Designing a minibinder against a DUF3090 family protein

The target is a DUF3090 family protein from a Chloroflexota bacterium, possibly a single domain of it. Its sequence is: MPDDRAYARHDLGVCAFVEPESVGPPGRRFFRLRASGEHGSALLWLEKEELHELATTIKRLLRTAVRVTGEPVAAASADTRADHDQKVFALSLGHDRSTGRYMLLAQCSDEEDDAIALWIEHDTLDWLADRAFEVCDAGRPRCAFCGAAAPADETHSCPRAN

The site is a stretch of beta sheet flanked by helices and charged loops. The binder has 88 residues and starts from this sequence: NEDEPVSEEERKKLREEFRDSVPPELGEKLYKQLIELDEKDKKLSDREFRALIRQLKIMAKMAQEKGFDQIQIINGLGKGKTFEFKLN

A model of the two together, with the target as the first chain:
Amino acid sequence: MPDDRAYARHDLGVCAFVEPESVGPPGRRFFRLRASGEHGSALLWLEKEELHELATTIKRLLRTAVRVTGEPVAAASADTRADHDQKVFALSLGHDRSTGRYMLLAQCSDEEDDAIALWIEHDTLDWLADRAFEVCDAGRPRCAFCGAAAPADETHSCPRAN
Amino acid sequence: NEDEPVSEEERKKLREEFRDSVPPELGEKLYKQLIELDEKDKKLSDREFRALIRQLKIMAKMAQEKGFDQIQIINGLGKGKTFEFKLN
Repeated sequence: MPDDRAYARHDLGVCAFVEPESVGPPGRRFFRLRASGEHGSALLWLEKEELHELATTIKRLLRTAVRVTGEPVAAASADTRADHDQKVFALSLGHDRSTGRYMLLAQCSDEEDDAIALWIEHDTLDWLADRAFEVCDAGRPRCAFCGAAAPADETHSCPRAN
Repeated sequence: NEDEPVSEEERKKLREEFRDSVPPELGEKLYKQLIELDEKDKKLSDREFRALIRQLKIMAKMAQEKGFDQIQIINGLGKGKTFEFKLN
């Protein structure tokens, strides 16, 4: 008997971006993936260690893959709000050789269908890994305007934030 | 206590149920890799093992539909572990 329930409650389709972010003040940071795809958007909260392991796994996966050039994908919407805002219970990656796309599956609980699927092109996934390493390694406070971690440029006017 | 070790009988049952829930060729490939993983790392808790089987079941169904050549299971309970499964 085939499973007549969706393997994922939500499938965002091909994502225009999947961006790792750290949120909060130094020493109290939370980590998430912000994704926007053909069918919706999501914020997926995870631990630093999970984000780092994702990045490591992506690099390992891409090292052995033959790059397949994918079609550019226009975002399904310019929606700045997230349709889904979930804590990640588990992550899985699959590689679809026929299209060259990867599926990132974010399971949000112990419930079988409580999951969000993201389809990601090779270069987007590679960028995601690079950004995840940067985000995981960023332990110093940074000015949101200039990104500076040191007081090397005090004339930068960081408080002006523009 | 949900973190008690999984009995060998229960682990065998879960692996066999997984194998039987997917197409035979794919099921056999993944079942063999599950056995090898289980022998290599017997420290998975009951919850970790159940999560792994559940993740693998979902991904195996997608692999059937989409022709995946690899499956990676990441961070099955926030421990930063990755389990790699090859389909080719």

The binder's third helix lies across the target's Ser92, Met103 and Leu105, beside Tyr7. A loop passes the target's Trp119, and the binder's first strand then pairs with the target strand running from Leu91 to His95.

Every structure and binding outcome here is computed, and none comes from a measurement. Each design makes one change to the template, meaning the best design so far.

If the template acquires M59Y, which way is binding predicted to move? Upward, and this design becomes the template. Met59, in the binder's third helix, rests against the target's Ser92, Leu93, Met103 and Leu105. Tyrosine covers much the same patch and adds hydrogen bonds to the Ser92 side chain and the backbone of Ser92, Leu93 and Gly94. The gain probably comes from pairing a ring that suits the nonpolar surface with a hydroxyl that suits the strand's polar groups.

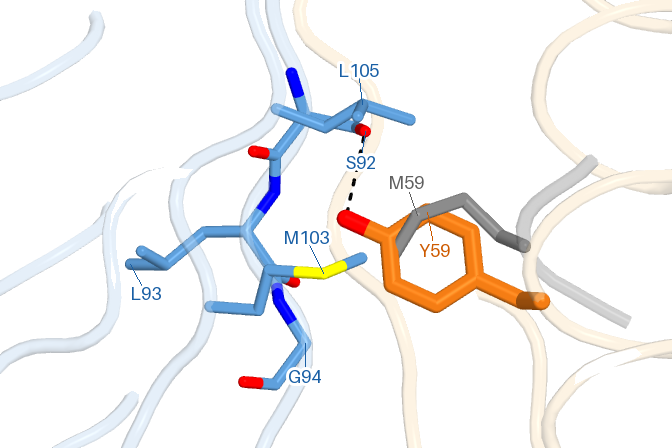
M59Y, with the old side chain in gray, the new one in orange, and the target's Ser92, Leu93, Gly94, Met103 and Leu105 in blue. Here and below, any dashes link polar atoms that lie close in one sampled model; some don't hold up in repeat predictions, and the text doesn't count them.

If we swap in I74V, does the binder hold the target any differently? Yes, its predicted hold weakens. Ile74, in the binder's first strand, touches the target's Glu53, Leu54 and Leu91. Valine keeps these contacts and the backbone bond to Leu91, and also meets Thr57. Nearby, however, the binder's Ile73 leaves the target's Ser92, and its Thr82 loses a hydrogen bond to Glu53, so the shorter side chain may seat the strand less well.

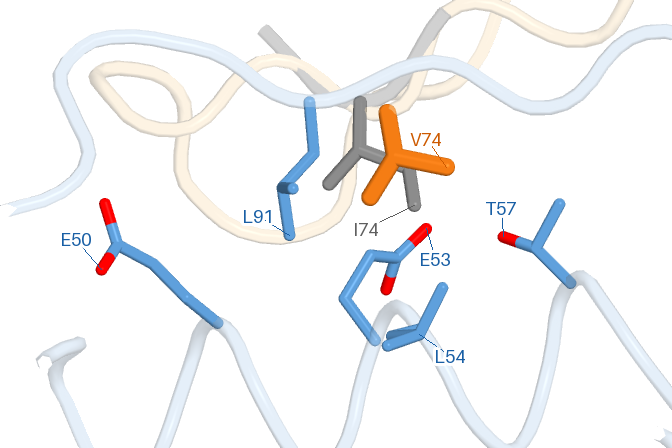
I74V beside the target's Glu53, Leu54, Thr57 and Leu91.

Is the G76N design predicted to be the better binder? No, it is predicted to be worse. The binder's loop residue Gly76 only grazes the target's Glu50, and asparagine adds just faint contact with Ala90 and Leu91. Salt bridges to the target's Asp110 and Glu112 disappear elsewhere. Glycine may allow a loop shape that positions the rest of the binder better.

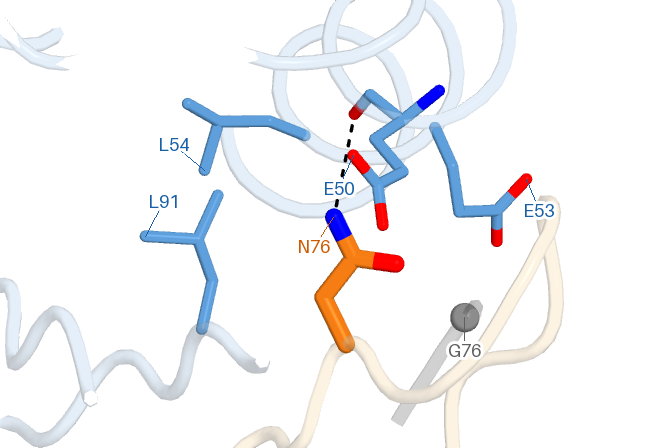
G76N near the target's Glu50, Glu53, Leu54 and Leu91, with the old binder laid onto the new pose.

Does G67N undermine what the template does well? No, predicted binding keeps pace, and the template stays as it is. Gly67, in the loop before the binder's first strand, makes backbone hydrogen bonds with the target's Asp96 and Arg97. Asparagine preserves them and leans on Arg97, but this neutral contact appears to add little.

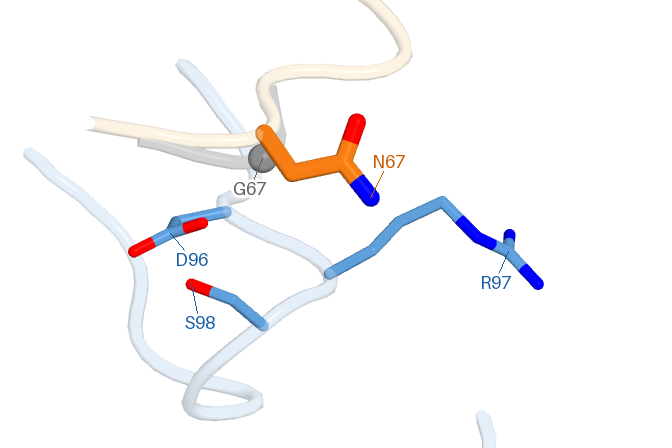
G67N beside the target's Asp96, Arg97 and Ser98.

Does Q72N leave binding unchanged? Yes, the prediction is about the same. At this position in the binder's first strand, both residues touch the target's Thr57 and share a backbone hydrogen bond with Leu93. Neither contact seems to need the longer side chain.

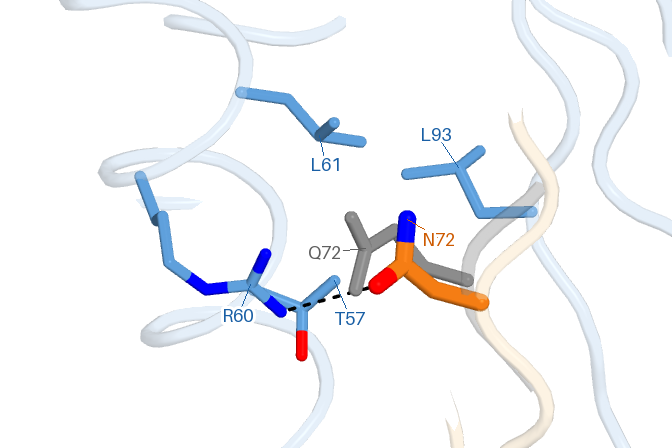
Q72N among the target's Thr57, Arg60, Leu61 and Leu93.

Is M62L worth making? Probably not, as binding is predicted to fall. Met62, in the binder's third helix, lies against the target's Tyr7, Met103 and Trp119. Leucine does not reach Trp119, and the binder's Tyr59 loses its bond to the target's Gly94 and its contact with Leu105. A branched aliphatic side chain may fit poorly here and disturb its neighbor.

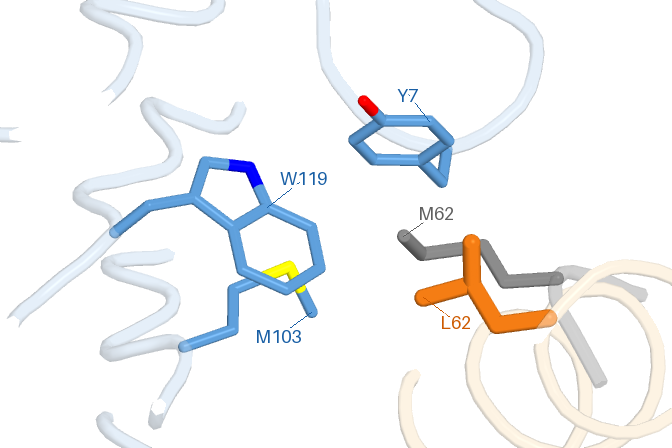
M62L with the target's Tyr7, Met103 and Trp119.

Suppose the template acquires I58T: where does predicted binding go? Downward. Ile58, in the binder's third helix, sits against the target's Tyr7 and Leu105. Threonine still touches both, but it is smaller and brings a hydroxyl to a largely nonpolar patch, a likely cost. The binder's Tyr59 also leaves that leucine, and its Asp69 loses a hydrogen bond and packing with the target's His95.

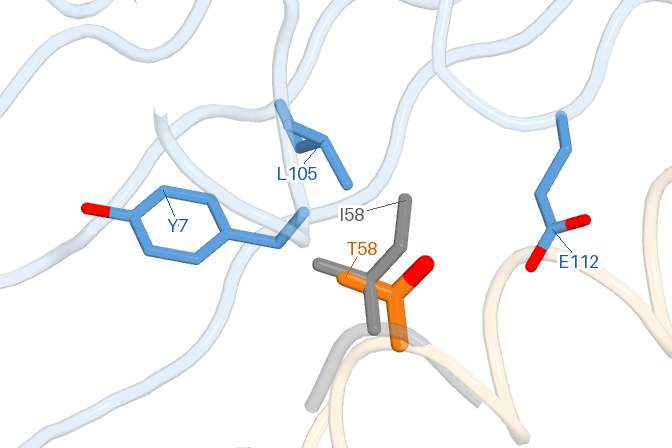
I58T near the target's Tyr7, Leu105 and Glu112.

With Q70M swapped in, does the binder's grip differ? Yes, it is predicted to be far weaker. In the binder's first strand, Gln70 touches the target's Leu61 and pairs through its backbone with His95. Methionine keeps only the Leu61 contact, and the adjacent binder residue Asp69 also loses contacts with that histidine. The change may loosen this end of the strand pairing.

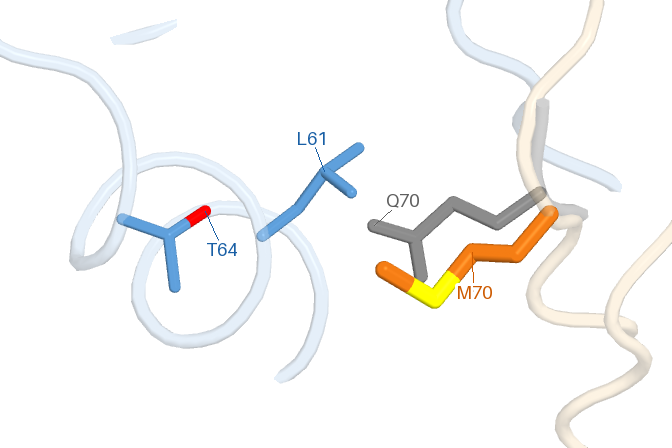
Q70M beside the target's Leu61 and Thr64.

Is K66L predicted to make a better binder? No, a far worse one. Both lysine and leucine at this binder loop position rest on the target's Trp119. The binder's Asp69 gains a salt bridge to the target's Arg97 but loses contacts with His95. Lysine's charge may matter near the target's Asp96, though the contacts do not explain so large a drop.

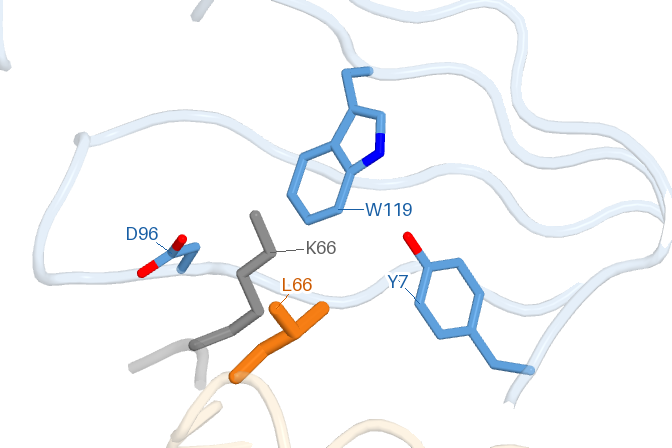
K66L with the target's Tyr7, Asp96 and Trp119.

Does I58M undercut the template's hold on the target? Yes, predicted binding falls. The binder's Ile58 spans the target's Tyr7 and Leu105, whereas methionine keeps Leu105 and trades Tyr7 for Glu112. Taken with the threonine result, this suggests that the helix position needs isoleucine's shape as well as its nonpolar character.

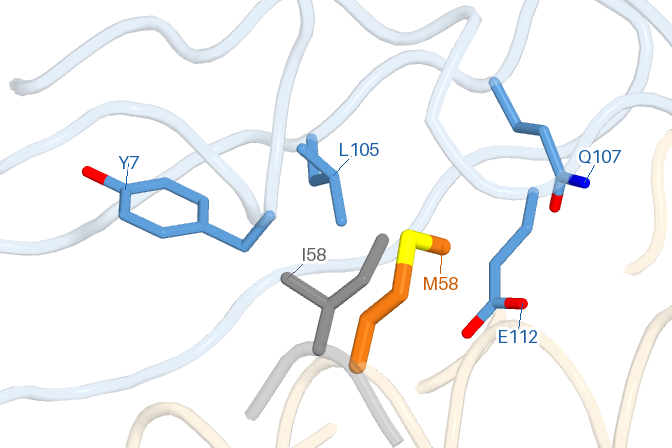
I58M among the target's Tyr7, Leu105, Gln107 and Glu112.

Does G67D leave binding where it is? No, predicted binding rises, and this design, which also carries Tyr59, becomes the template. Aspartate keeps the binder loop's backbone bonds to the target's Asp96 and Arg97, while its side chain lies against Arg97 and forms a salt bridge with it. Since the similarly sized asparagine touches that arginine without benefit, the negative charge is the likely source of the gain.

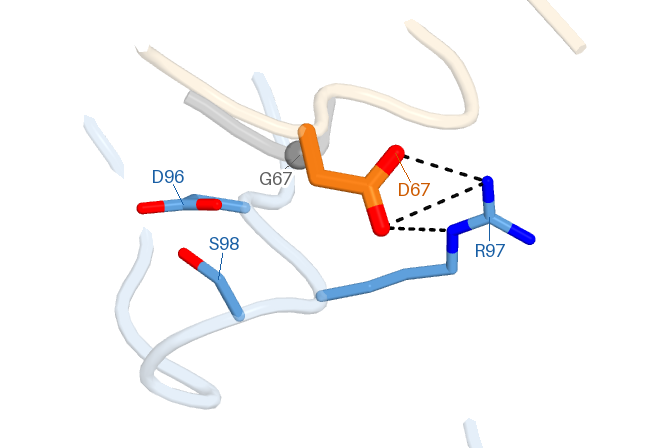
G67D beside the target's Asp96, Arg97 and Ser98.

Is I74Q worth adopting? Not for binding, where no real shift is expected. Like isoleucine, glutamine in this binder strand touches the target's Glu53 and Leu91 and maintains the backbone pairing. It gives up packing against Leu54 for hydrogen bonds to the backbone of Glu50 and Leu54. These may offer compensation that valine cannot.

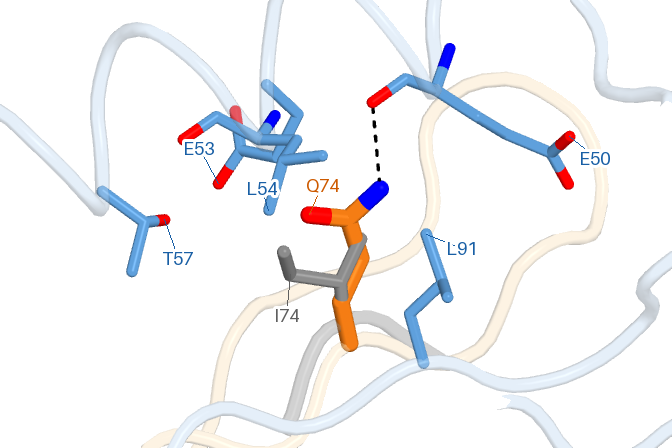
I74Q among the target's Glu50, Glu53, Leu54 and Leu91.

If the template takes on Q55M, in which direction does predicted binding move? It stays about flat. Gln55, in the binder's third helix, touches the target's Ala90 and hydrogen bonds to Ser92. Methionine loses that bond but spreads over Ala90, Leu91, Ser92, Leu105, Ala106 and Gln107. The wider packing may be offset by lost polar contacts, including a bond from the binder's Tyr59 to the target's Ser92 backbone.

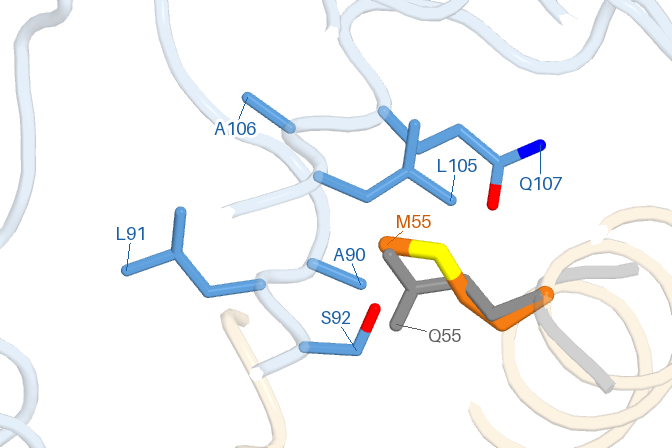
Q55M with the target's Ala90, Leu91, Ser92, Leu105, Ala106 and Gln107.

Does swapping in L77T alter how well the binder holds on? Not really, according to the prediction. The binder's loop residue Leu77 lies against the target's Phe89, while threonine merely brushes Glu50. This nonpolar contact appears dispensable.

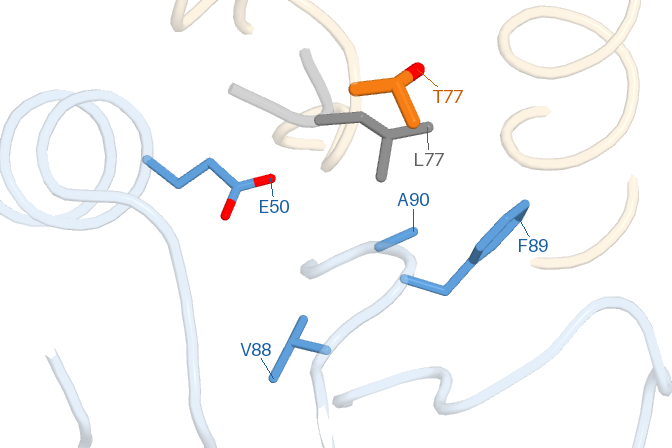
L77T near the target's Glu50, Val88, Phe89 and Ala90.

Is the R47G design predicted to bind better? No, it is predicted to be comparable. Arg47, in the binder's third helix, touches the target's Phe89, and glycine makes no lasting contact with the target. Here too, giving up a contact with Phe89 seems to cost little.

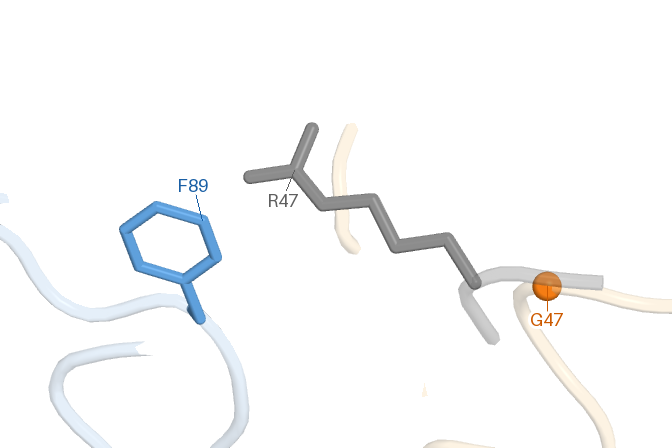
R47G beside the target's Phe89.

Does M62H undermine the template? No, it keeps pace in predicted binding. In this template the binder's Met62 touches the target's Tyr7 and Met103, and histidine does the same. Its flat ring may fit the helix position more easily than leucine's branches, although leucine was compared with an earlier template.

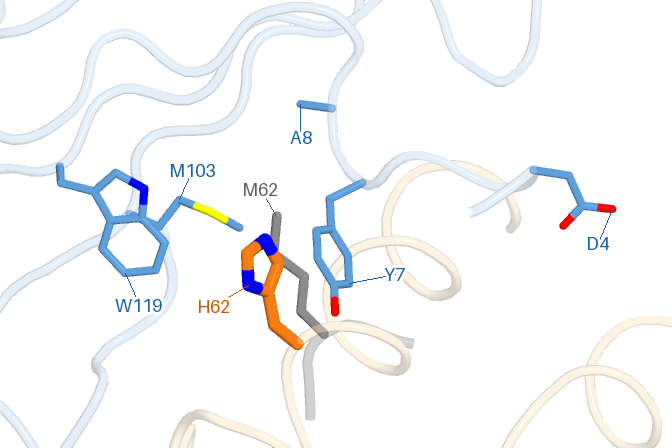
M62H with the target's Tyr7, Met103 and Trp119.

The best design overall is M59Y/G67D, which has a confidently modelled interface and is predicted to bind far better than the start. Its sequence is: NEDEPVSEEERKKLREEFRDSVPPELGEKLYKQLIELDEKDKKLSDREFRALIRQLKIYAKMAQEKDFDQIQIINGLGKGKTFEFKLN

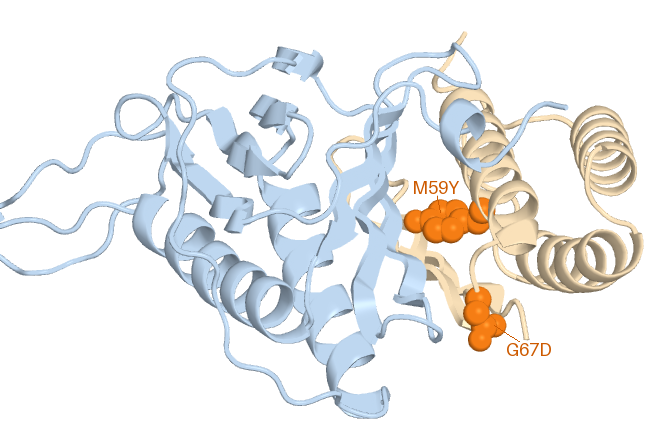
The whole final complex, with the target in pale blue, the binder in pale orange and the M59Y/G67D side chains as orange spheres.

Against this target, the predictions favor a binder that lays a helix over the sheet and pairs a strand with the target's Leu91 to His95. On the helix they favor tyrosine at 59, for combined packing and hydrogen bonding, isoleucine at 58, and methionine or histidine at 62. In the binder's loop they favor lysine at 66 and a negatively charged aspartate at 67, facing the target's Arg97. Along the binder's strand they favor glutamine at 70 and either isoleucine or glutamine at 74.

Binder positions 47, 55, 72 and 77 each tolerate the one change tried there. The predictions argue most strongly against the nonpolar replacements K66L and Q70M, and also against I58T, I58M, M62L, I74V and G76N. Most of these designs lose the packing between the binder's Asp69 and the target's His95, so that contact looks worth preserving even when a change lies some way from it.